Designing a nanobody against ribosomal protein eL33

The starting design is a nanobody (VHH) of 122 residues, modelled against the large ribosomal subunit protein eL33. Every structure and effect on binding described here comes from a structure prediction model, so each is a presumably sensible guess and none is a measurement.

Starting design: QVQLVESGGGSVQPGGSLRLSCVVSGYTQSFYFVGWFRQVPGKGLEWVSGIDIDDGETYYADSVKGRFTISQDNAKNTVYLQMNSLKPEDTAMYYCAALLYDERLKRWEYYWGKGTQVTVSS

Target, possibly a single domain of the protein: MKGKILSYRRGRRKQNVNQMLIEVENVTSKEDAEKLVGKKLVWETPGGREIKGELIAVHGGKGVLRAKFERNLPGQSITTFVEIEG

Predicted complex (target, then binder):
């Protein structure tokens, strides 16, 4: 399934800004979003390399999740899509 | 209904400073994230900086860290980009964009301004 990268989300530590807010297609409620916590996701760079991450928490009540990636994503990732394991 | 208006662009010599403003109007809920993007003609859009309106956290592209500062004035629904130590490669059309939840579409959308030109030349 696909998710859209919405924005940065800082973790509790200023040194690491590797969290992103993800809007998952067809997920609009907190209850449905909670079912996705723990799933792996991948963002593909323009060069075809992959940056891996994990959905770690629900954000708000409208189906948005926080994802933590293995490294900071570039700002160009905002508005692009990630692949989420089914 | 959501409108973003940039201002503060202009011409400046290398090493100079400019302060861009982005006024966001036409919404009833706080927006979640505001970003600045720039584009040189014939090139793709480059993300420059962003601010999370709720907690005030700021983010910068590596190319502008230490030179640019993004800030907000919630009383005026305005986001600023203070650009210091400007270089010729900073010449571009600068756009602000706000991430907002669209109740009709049931999804988060970016809303864009028309842009303001920044020119840095000797």

Numbering is sequential along each chain and follows no antibody scheme. The binder uses all three CDR loops and part of its framework. Its Phe33, Trp47, Tyr59, Leu99 and Tyr110 lie along the target segment from Leu6 to Arg10, most of which is a strand. Binder Trp47 and Tyr110 also reach target Ile78, while CDR3 extends over target Glu23, Lys62 and Val64. Each design is compared with the baseline, the best design so far.

Design 1. Tyr110→Trp replaces a CDR3 residue that hydrogen-bonds to the backbone of target Leu6 and rests against Ile78 and Thr79. Predicted binding is reduced, and no reliable pose emerges. Tryptophan lacks the hydroxyl and may be too bulky for this site.

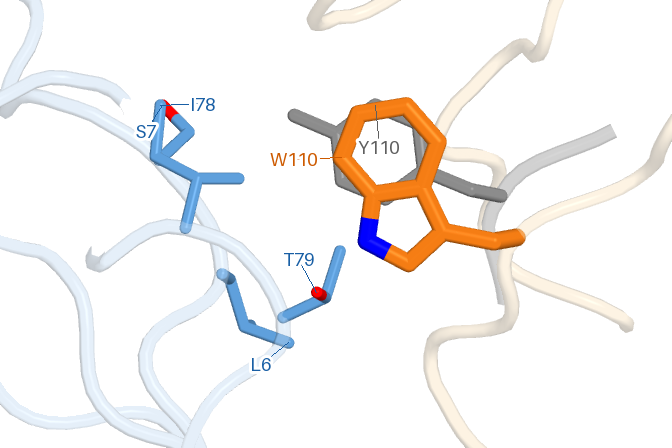
Tyr110→Trp, with the old side chain in gray, the new one in orange, and target Leu6, Ser7, Ile78 and Thr79 in blue. These views use one predicted model apiece and draw its polar contacts as dashes; a bond that most other predictions lack is treated as absent in the text.

Design 2. Phe33→Tyr alters a CDR1 ring lying on target Ser7 and Tyr8, and Arg107→Glu reverses a positive CDR3 charge near target Lys4. The pair is predicted to destabilize the complex. The binder cannot be placed with confidence, and this design alone cannot tell us which mutation is responsible.

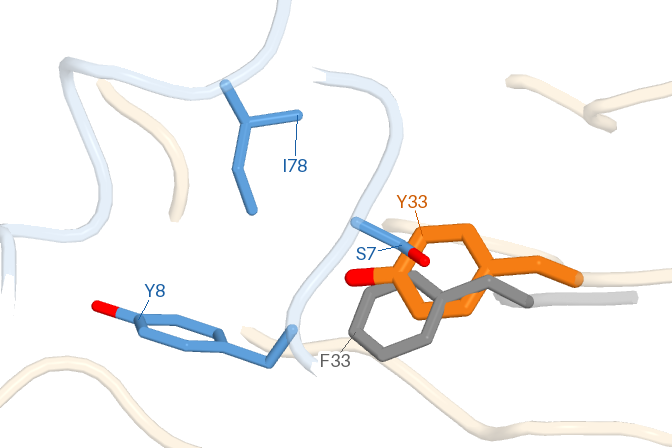
Phe33→Tyr beside target Ser7, Tyr8 and Ile78.

Design 3. Arg107→Glu now accompanies Trp108→Tyr. The tryptophan covers target Leu6, Glu23 and Val64, with backbone hydrogen bonds to Lys4 and Glu23. Predicted binding is essentially unchanged, so the baseline stays. Tyr108 keeps those bonds and still covers Leu6 and Val64. Glu107 sits near target Glu23, perhaps exchanging one charge repulsion for another.

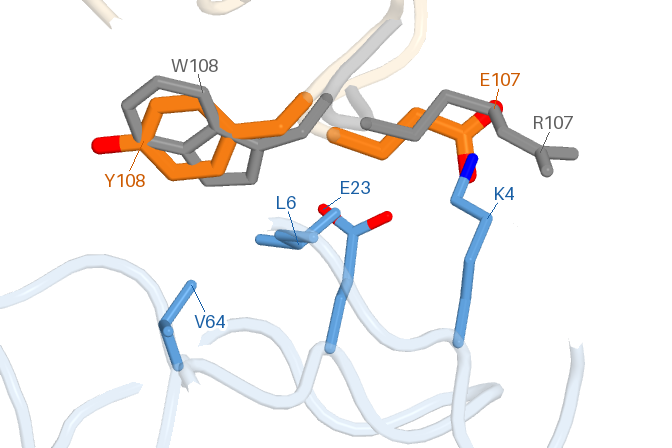
Trp108→Tyr and Arg107→Glu with target Lys4, Leu6, Glu23 and Val64.

Design 4. Tyr110→Arg puts a flexible, charged side chain where the ring meets target Leu6, Ile78 and Thr79. The result is a predicted loss, with an uncertain pose. Together with design 1, this suggests that the site suits tyrosine's particular combination of ring and hydroxyl.

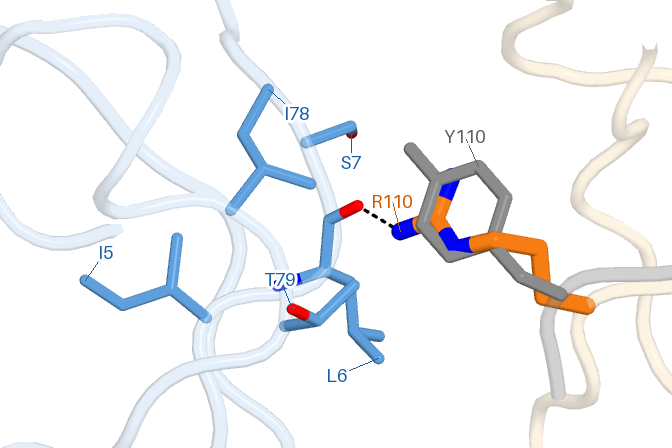
Tyr110→Arg near target Leu6, Ile78 and Thr79.

Design 5. Leu99→Phe enlarges a CDR3 side chain that touches target Leu6. This design is inferior by the score and has no dependable pose. Both residues are hydrophobic, so the likely difficulty is the size or shape of the ring.

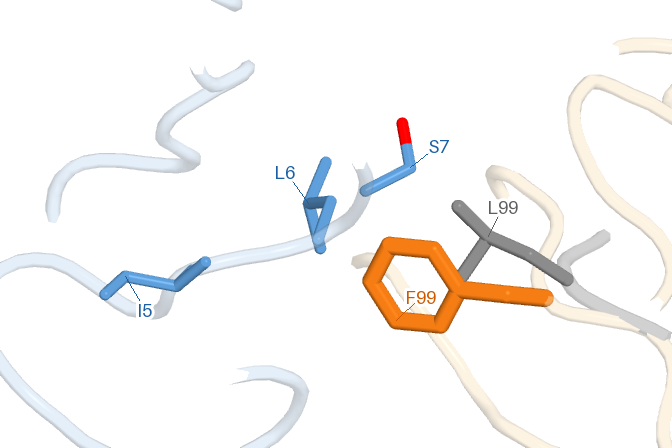
Leu99→Phe laid onto the baseline pose, with target Ile5, Leu6 and Ser7.

Design 6. Phe33→Tyr is made alone, adding a hydroxyl to the ring against target Ser7 and Tyr8. Predicted binding is reduced, and the binder's placement is doubtful. There may be no room for the hydroxyl, or no partner for it once it leaves water.

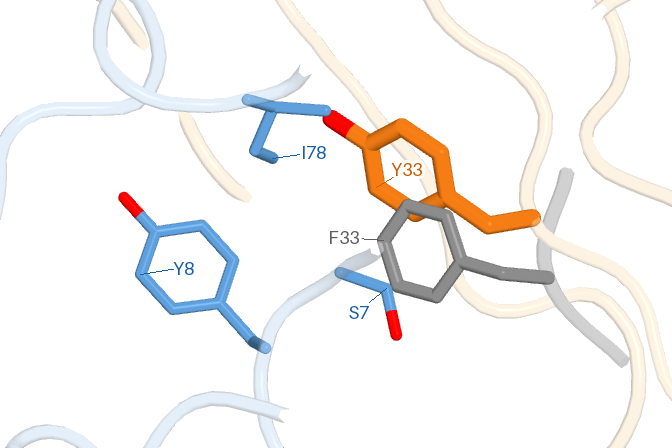
Phe33→Tyr with target Ser7, Tyr8 and Ile78.

Design 7. Tyr32→Asp joins Phe33→Tyr in CDR1. Binder Tyr32 leans on target Leu21 and His59 and hydrogen-bonds to the latter. The combination is predicted to destabilize the complex and yields no trustworthy pose. Since Tyr33 is unfavorable by itself, we learn little about Asp32.

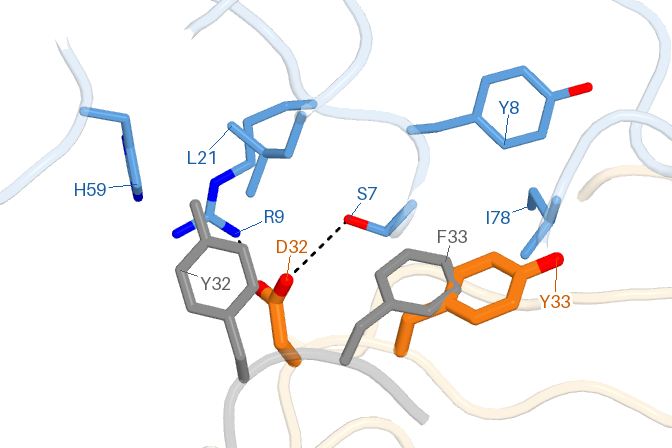
Tyr32→Asp and Phe33→Tyr near target Ser7, Tyr8, Leu21 and His59.

Design 8. Tyr32→Gln replaces the ring on target Leu21 and His59, while Asp52→Tyr changes a CDR2 residue with no persistent target contact. The predicted gain is large, and both mutations enter the baseline. Gln32 makes no lasting contact, but Tyr52 hydrogen-bonds to target Ser7 and the Tyr8 backbone and lies against Arg9. Elsewhere, binder Phe37 meets target Ile78 and Thr79, and binder Thr58 gains a backbone hydrogen bond to target Arg10. Fuller engagement of the strand is a plausible explanation, although neither mutation is tested alone.

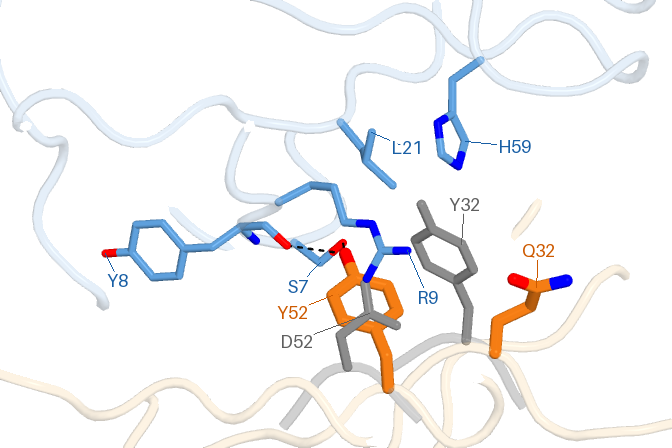
Asp52→Tyr and Tyr32→Gln with target Ser7, Tyr8, Arg9, Leu21 and His59.

Design 9. Lys106→Val shortens a CDR3 residue that only grazes target Thr28. Predicted binding is about the same, and the mutation is not kept. Valine settles against Thr28, but binder Arg107 loses the packing and salt bridge it has with target Glu23 in the baseline. These changes may cancel.

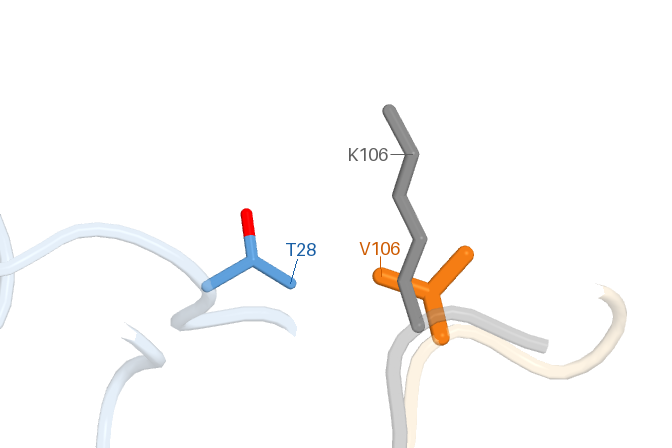
Lys106→Val beside target Thr28.

Design 10. Trp108→Phe trims the ring that now lies on target Leu6 and Glu23, at a position with backbone hydrogen bonds to Lys4 and Glu23. The mutation is predicted to stabilize the complex and is carried forward. Phe108 gives up the bond to Lys4, keeps the other contacts and adds target Lys62 and Val64. The smaller ring seems to fit more snugly among these side chains.

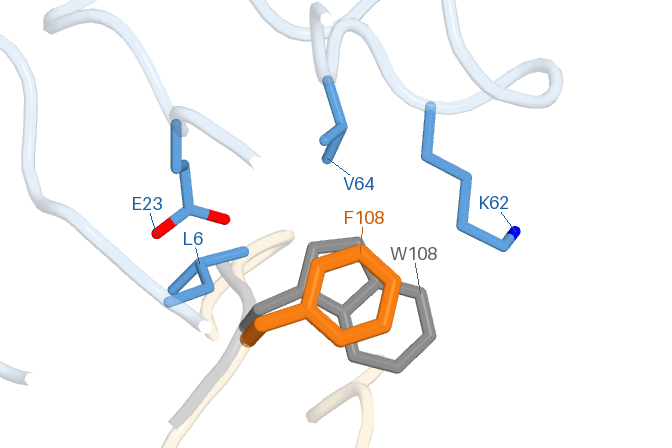
Trp108→Phe among target Leu6, Glu23, Lys62 and Val64.

Design 11. Leu99→Ala and Phe108→Tyr change two binder residues that both touch target Leu6. Predicted binding is greatly reduced, and no credible pose remains. Alanine probably leaves Leu6 poorly covered. Tyr108 appears tolerated in design 3, but in a different background, so it may share the blame here.

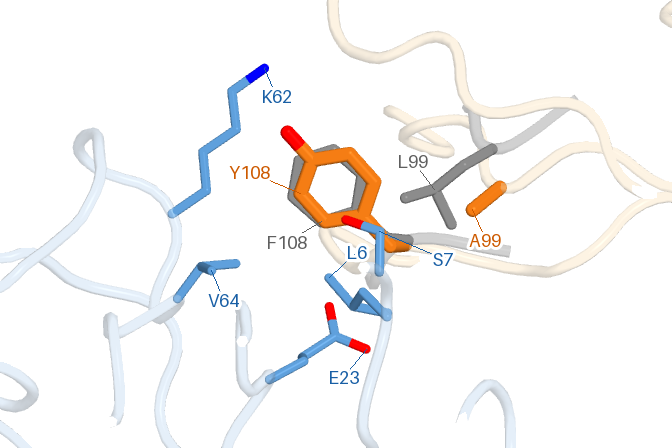
Leu99→Ala and Phe108→Tyr with target Leu6, Ser7, Glu23, Lys62 and Val64.

Design 12. Glu57→Asp shortens a CDR2 residue that skims target Arg9, Arg10 and Lys14, and Phe108→Arg replaces the ring on Leu6, Glu23, Lys62 and Val64. By the score, the design is inferior. New salt bridges link binder Asp57, Glu103 and Glu109 to target Arg10, Lys62 and Lys4, respectively. However, Arg108 does not lie against Lys62, and binder Phe37 leaves target Thr79. Exposed charge pairs may be poor compensation for lost packing.

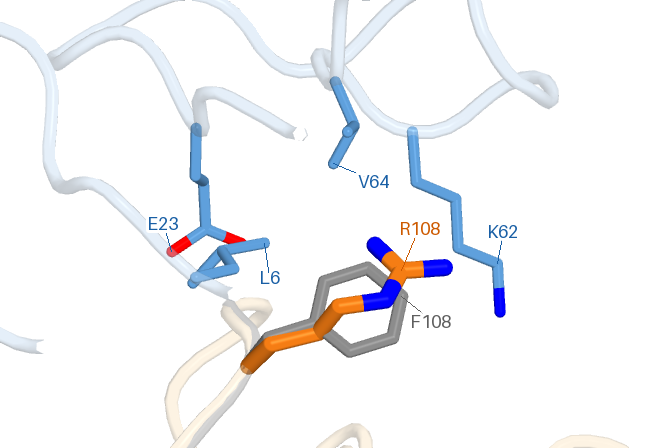
Phe108→Arg near target Leu6, Glu23, Lys62 and Val64.

Design 13. Phe33→Leu substitutes a smaller aliphatic side chain for the ring resting on target Ser7. Predicted binding is improved, and this design becomes the baseline. Leu33 hardly reaches Ser7, so added contacts do not explain the gain. Relief of crowding would fit both this result and the earlier loss with tyrosine.

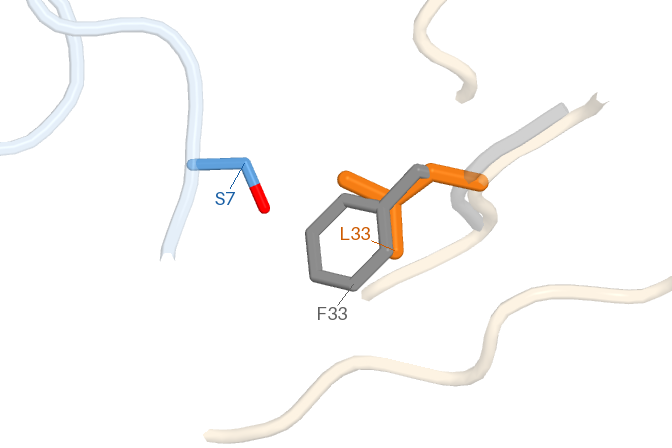
Phe33→Leu beside target Ser7.

Design 14. Tyr52→Trp enlarges the residue that hydrogen-bonds to target Ser7 and the Tyr8 backbone while lying against Arg9. A predicted loss follows. Tryptophan retains the Tyr8 and Arg9 contacts and reaches target Leu21, but the bond to Ser7 disappears. That bond may be worth more than the extra hydrophobic surface.

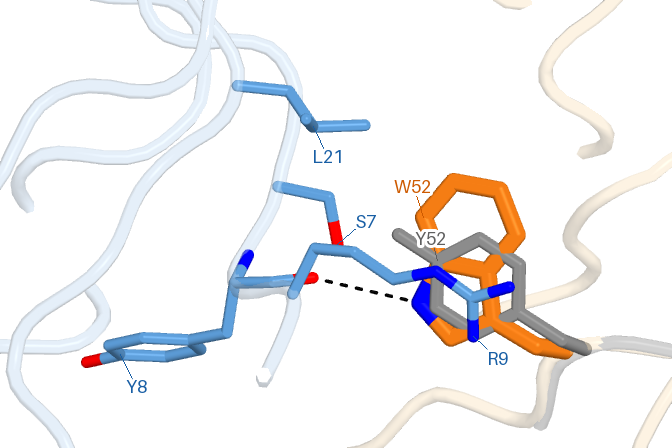
Tyr52→Trp with target Ser7, Tyr8, Arg9 and Leu21.

Design 15. Glu57→Gly and Tyr59→Trp both alter CDR2. In this baseline, Glu57 forms a salt bridge with target Arg9, while Tyr59 contacts target Tyr8, Arg9, Arg10 and Asn18 and hydrogen-bonds to the Arg10 backbone. The pair is predicted to destabilize the complex. Gly57 has no stable contact, and Trp59 touches only Tyr8. Binder Tyr52 and Asp55 switch from Arg9 to Arg10, which also pairs with binder Asp54, and Tyr52 loses its bond to Ser7. The rearranged contacts apparently suit the strand less well.

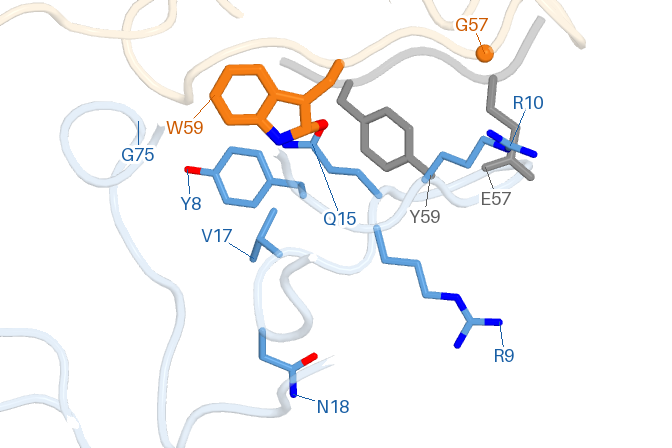
Glu57→Gly and Tyr59→Trp near target Tyr8, Arg9, Arg10 and Asn18.

Design 16. Tyr101→Asp places a negative charge where a CDR3 ring lies against target Lys62. Predicted binding is sharply reduced. Asp101 does form a salt bridge with Lys62, as does binder Glu109 with target Lys4, but binder Phe108 loses its contact with Lys62. A lysine has a long hydrocarbon stem, and covering it with rings probably matters more here than pairing its charge.

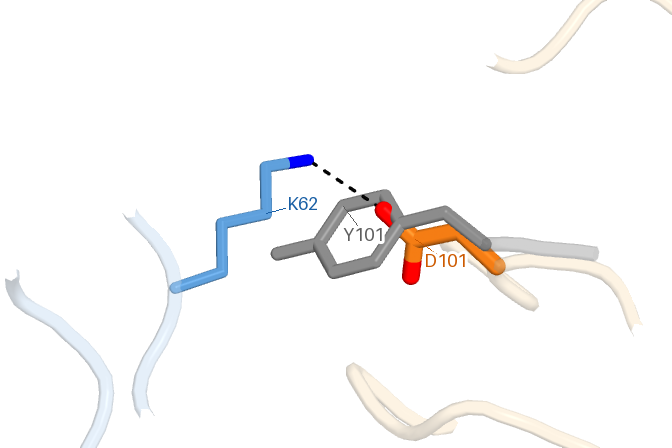
Tyr101→Asp beside target Lys62.

Design 17. Tyr59→Trp is made alone, at the position spanning target Tyr8 to Arg10 and Asn18. It is inferior to the baseline by the score. Trp59 still covers Tyr8 to Arg10 and trades Asn18 for Val17, but the hydrogen bond to the Arg10 backbone is gone. New contacts from binder Glu57 and Glu109 apparently do not make up for the missing hydroxyl.

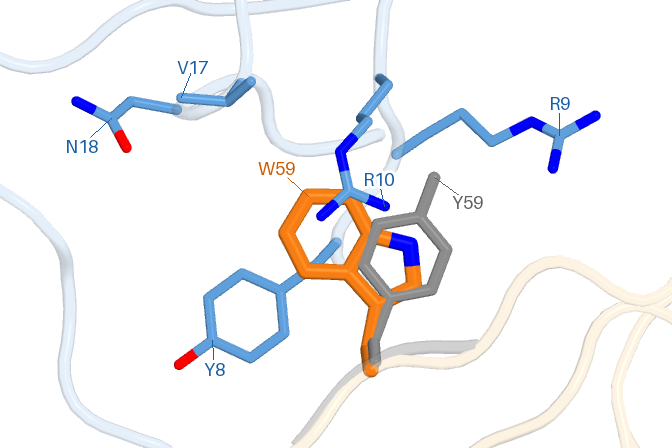
Tyr59→Trp with target Tyr8, Arg9, Arg10, Val17 and Asn18.

Design 18. Tyr52→His changes the ring at target Ser7, Tyr8 and Arg9, and Tyr101→Trp changes the one on Lys62. Together they give a predicted loss. His52 keeps the Tyr8 bond and Arg9 packing, but hydrogen-bonds to Arg9 in place of Ser7. Trp101 stays on Lys62 and adds target Thr28. Losing the Ser7 bond echoes design 14, though either mutation could be responsible.

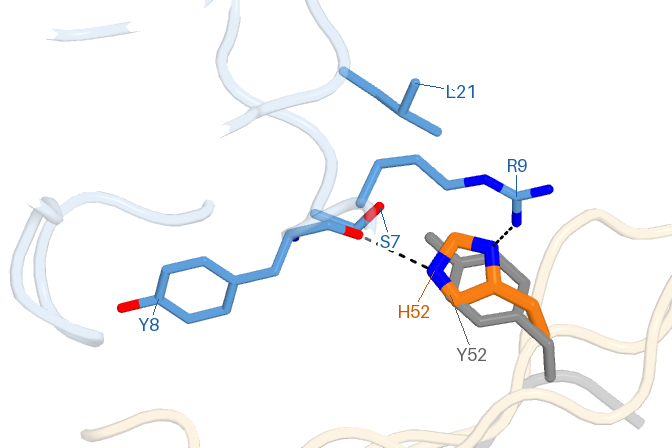
Tyr52→His near target Ser7, Tyr8, Arg9 and Leu21.

Design 19. Arg107→Thr shortens a CDR3 residue that now only brushes target Glu23. The predicted loss is large. Thr107 hydrogen-bonds to Glu23, but the binder moves on the target, and its Tyr52 loses Ser7, Tyr8 and Arg9. The new local bond seems to come at the expense of the CDR2 interface.

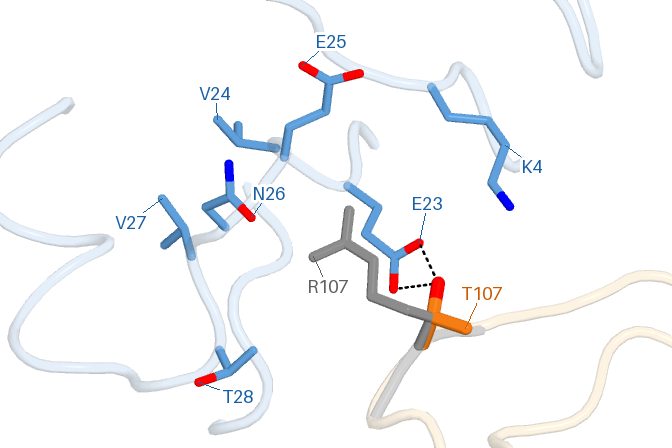
Arg107→Thr with target Lys4 and the stretch from Glu23 to Thr28.

The best design overall is design 13, which carries Tyr32→Gln, Phe33→Leu, Asp52→Tyr and Trp108→Phe. It is far superior to the starting design by the score, and its interface is predicted with moderate confidence.

Final sequence: QVQLVESGGGSVQPGGSLRLSCVVSGYTQSFQLVGWFRQVPGKGLEWVSGIYIDDGETYYADSVKGRFTISQDNAKNTVYLQMNSLKPEDTAMYYCAALLYDERLKRFEYYWGKGTQVTVSS

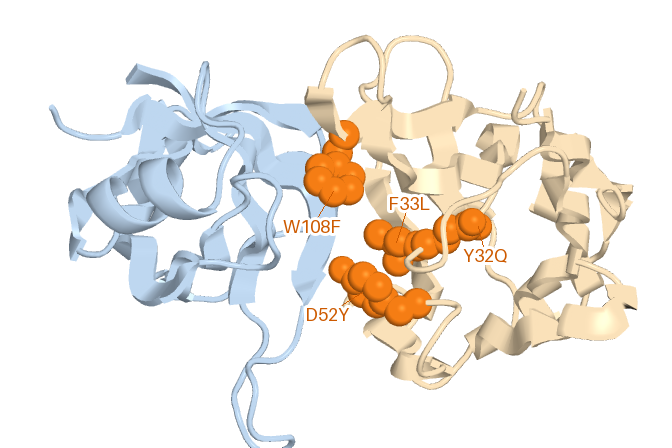
The final complex, with the target in pale blue, the binder in pale orange and the side chains that differ from the start as orange spheres.

What does this target want from a binder? The predictions favor tyrosines at binder positions 52, 59 and 110, where they combine ring packing with hydrogen bonds to the target backbone at Tyr8, Arg10 and Leu6, respectively. Tyr52 also bonds to target Ser7. In support, framework Phe37 and Trp47 cover the region around target Ile78, and binder Asp55 and Glu57 pair with target Arg9.

Over target Leu6, Lys62 and Val64, the predictions favor hydrophobic side chains of the appropriate size: leucine at binder position 99, tyrosine at 101 and phenylalanine at 108. Leucine is preferred at 33, and arginine is best retained at 107 despite its light contact. The predictions discourage enlarging the interface tyrosines to tryptophan, placing tyrosine at 33, and giving up aromatic packing for a charged side chain, even when new salt bridges result.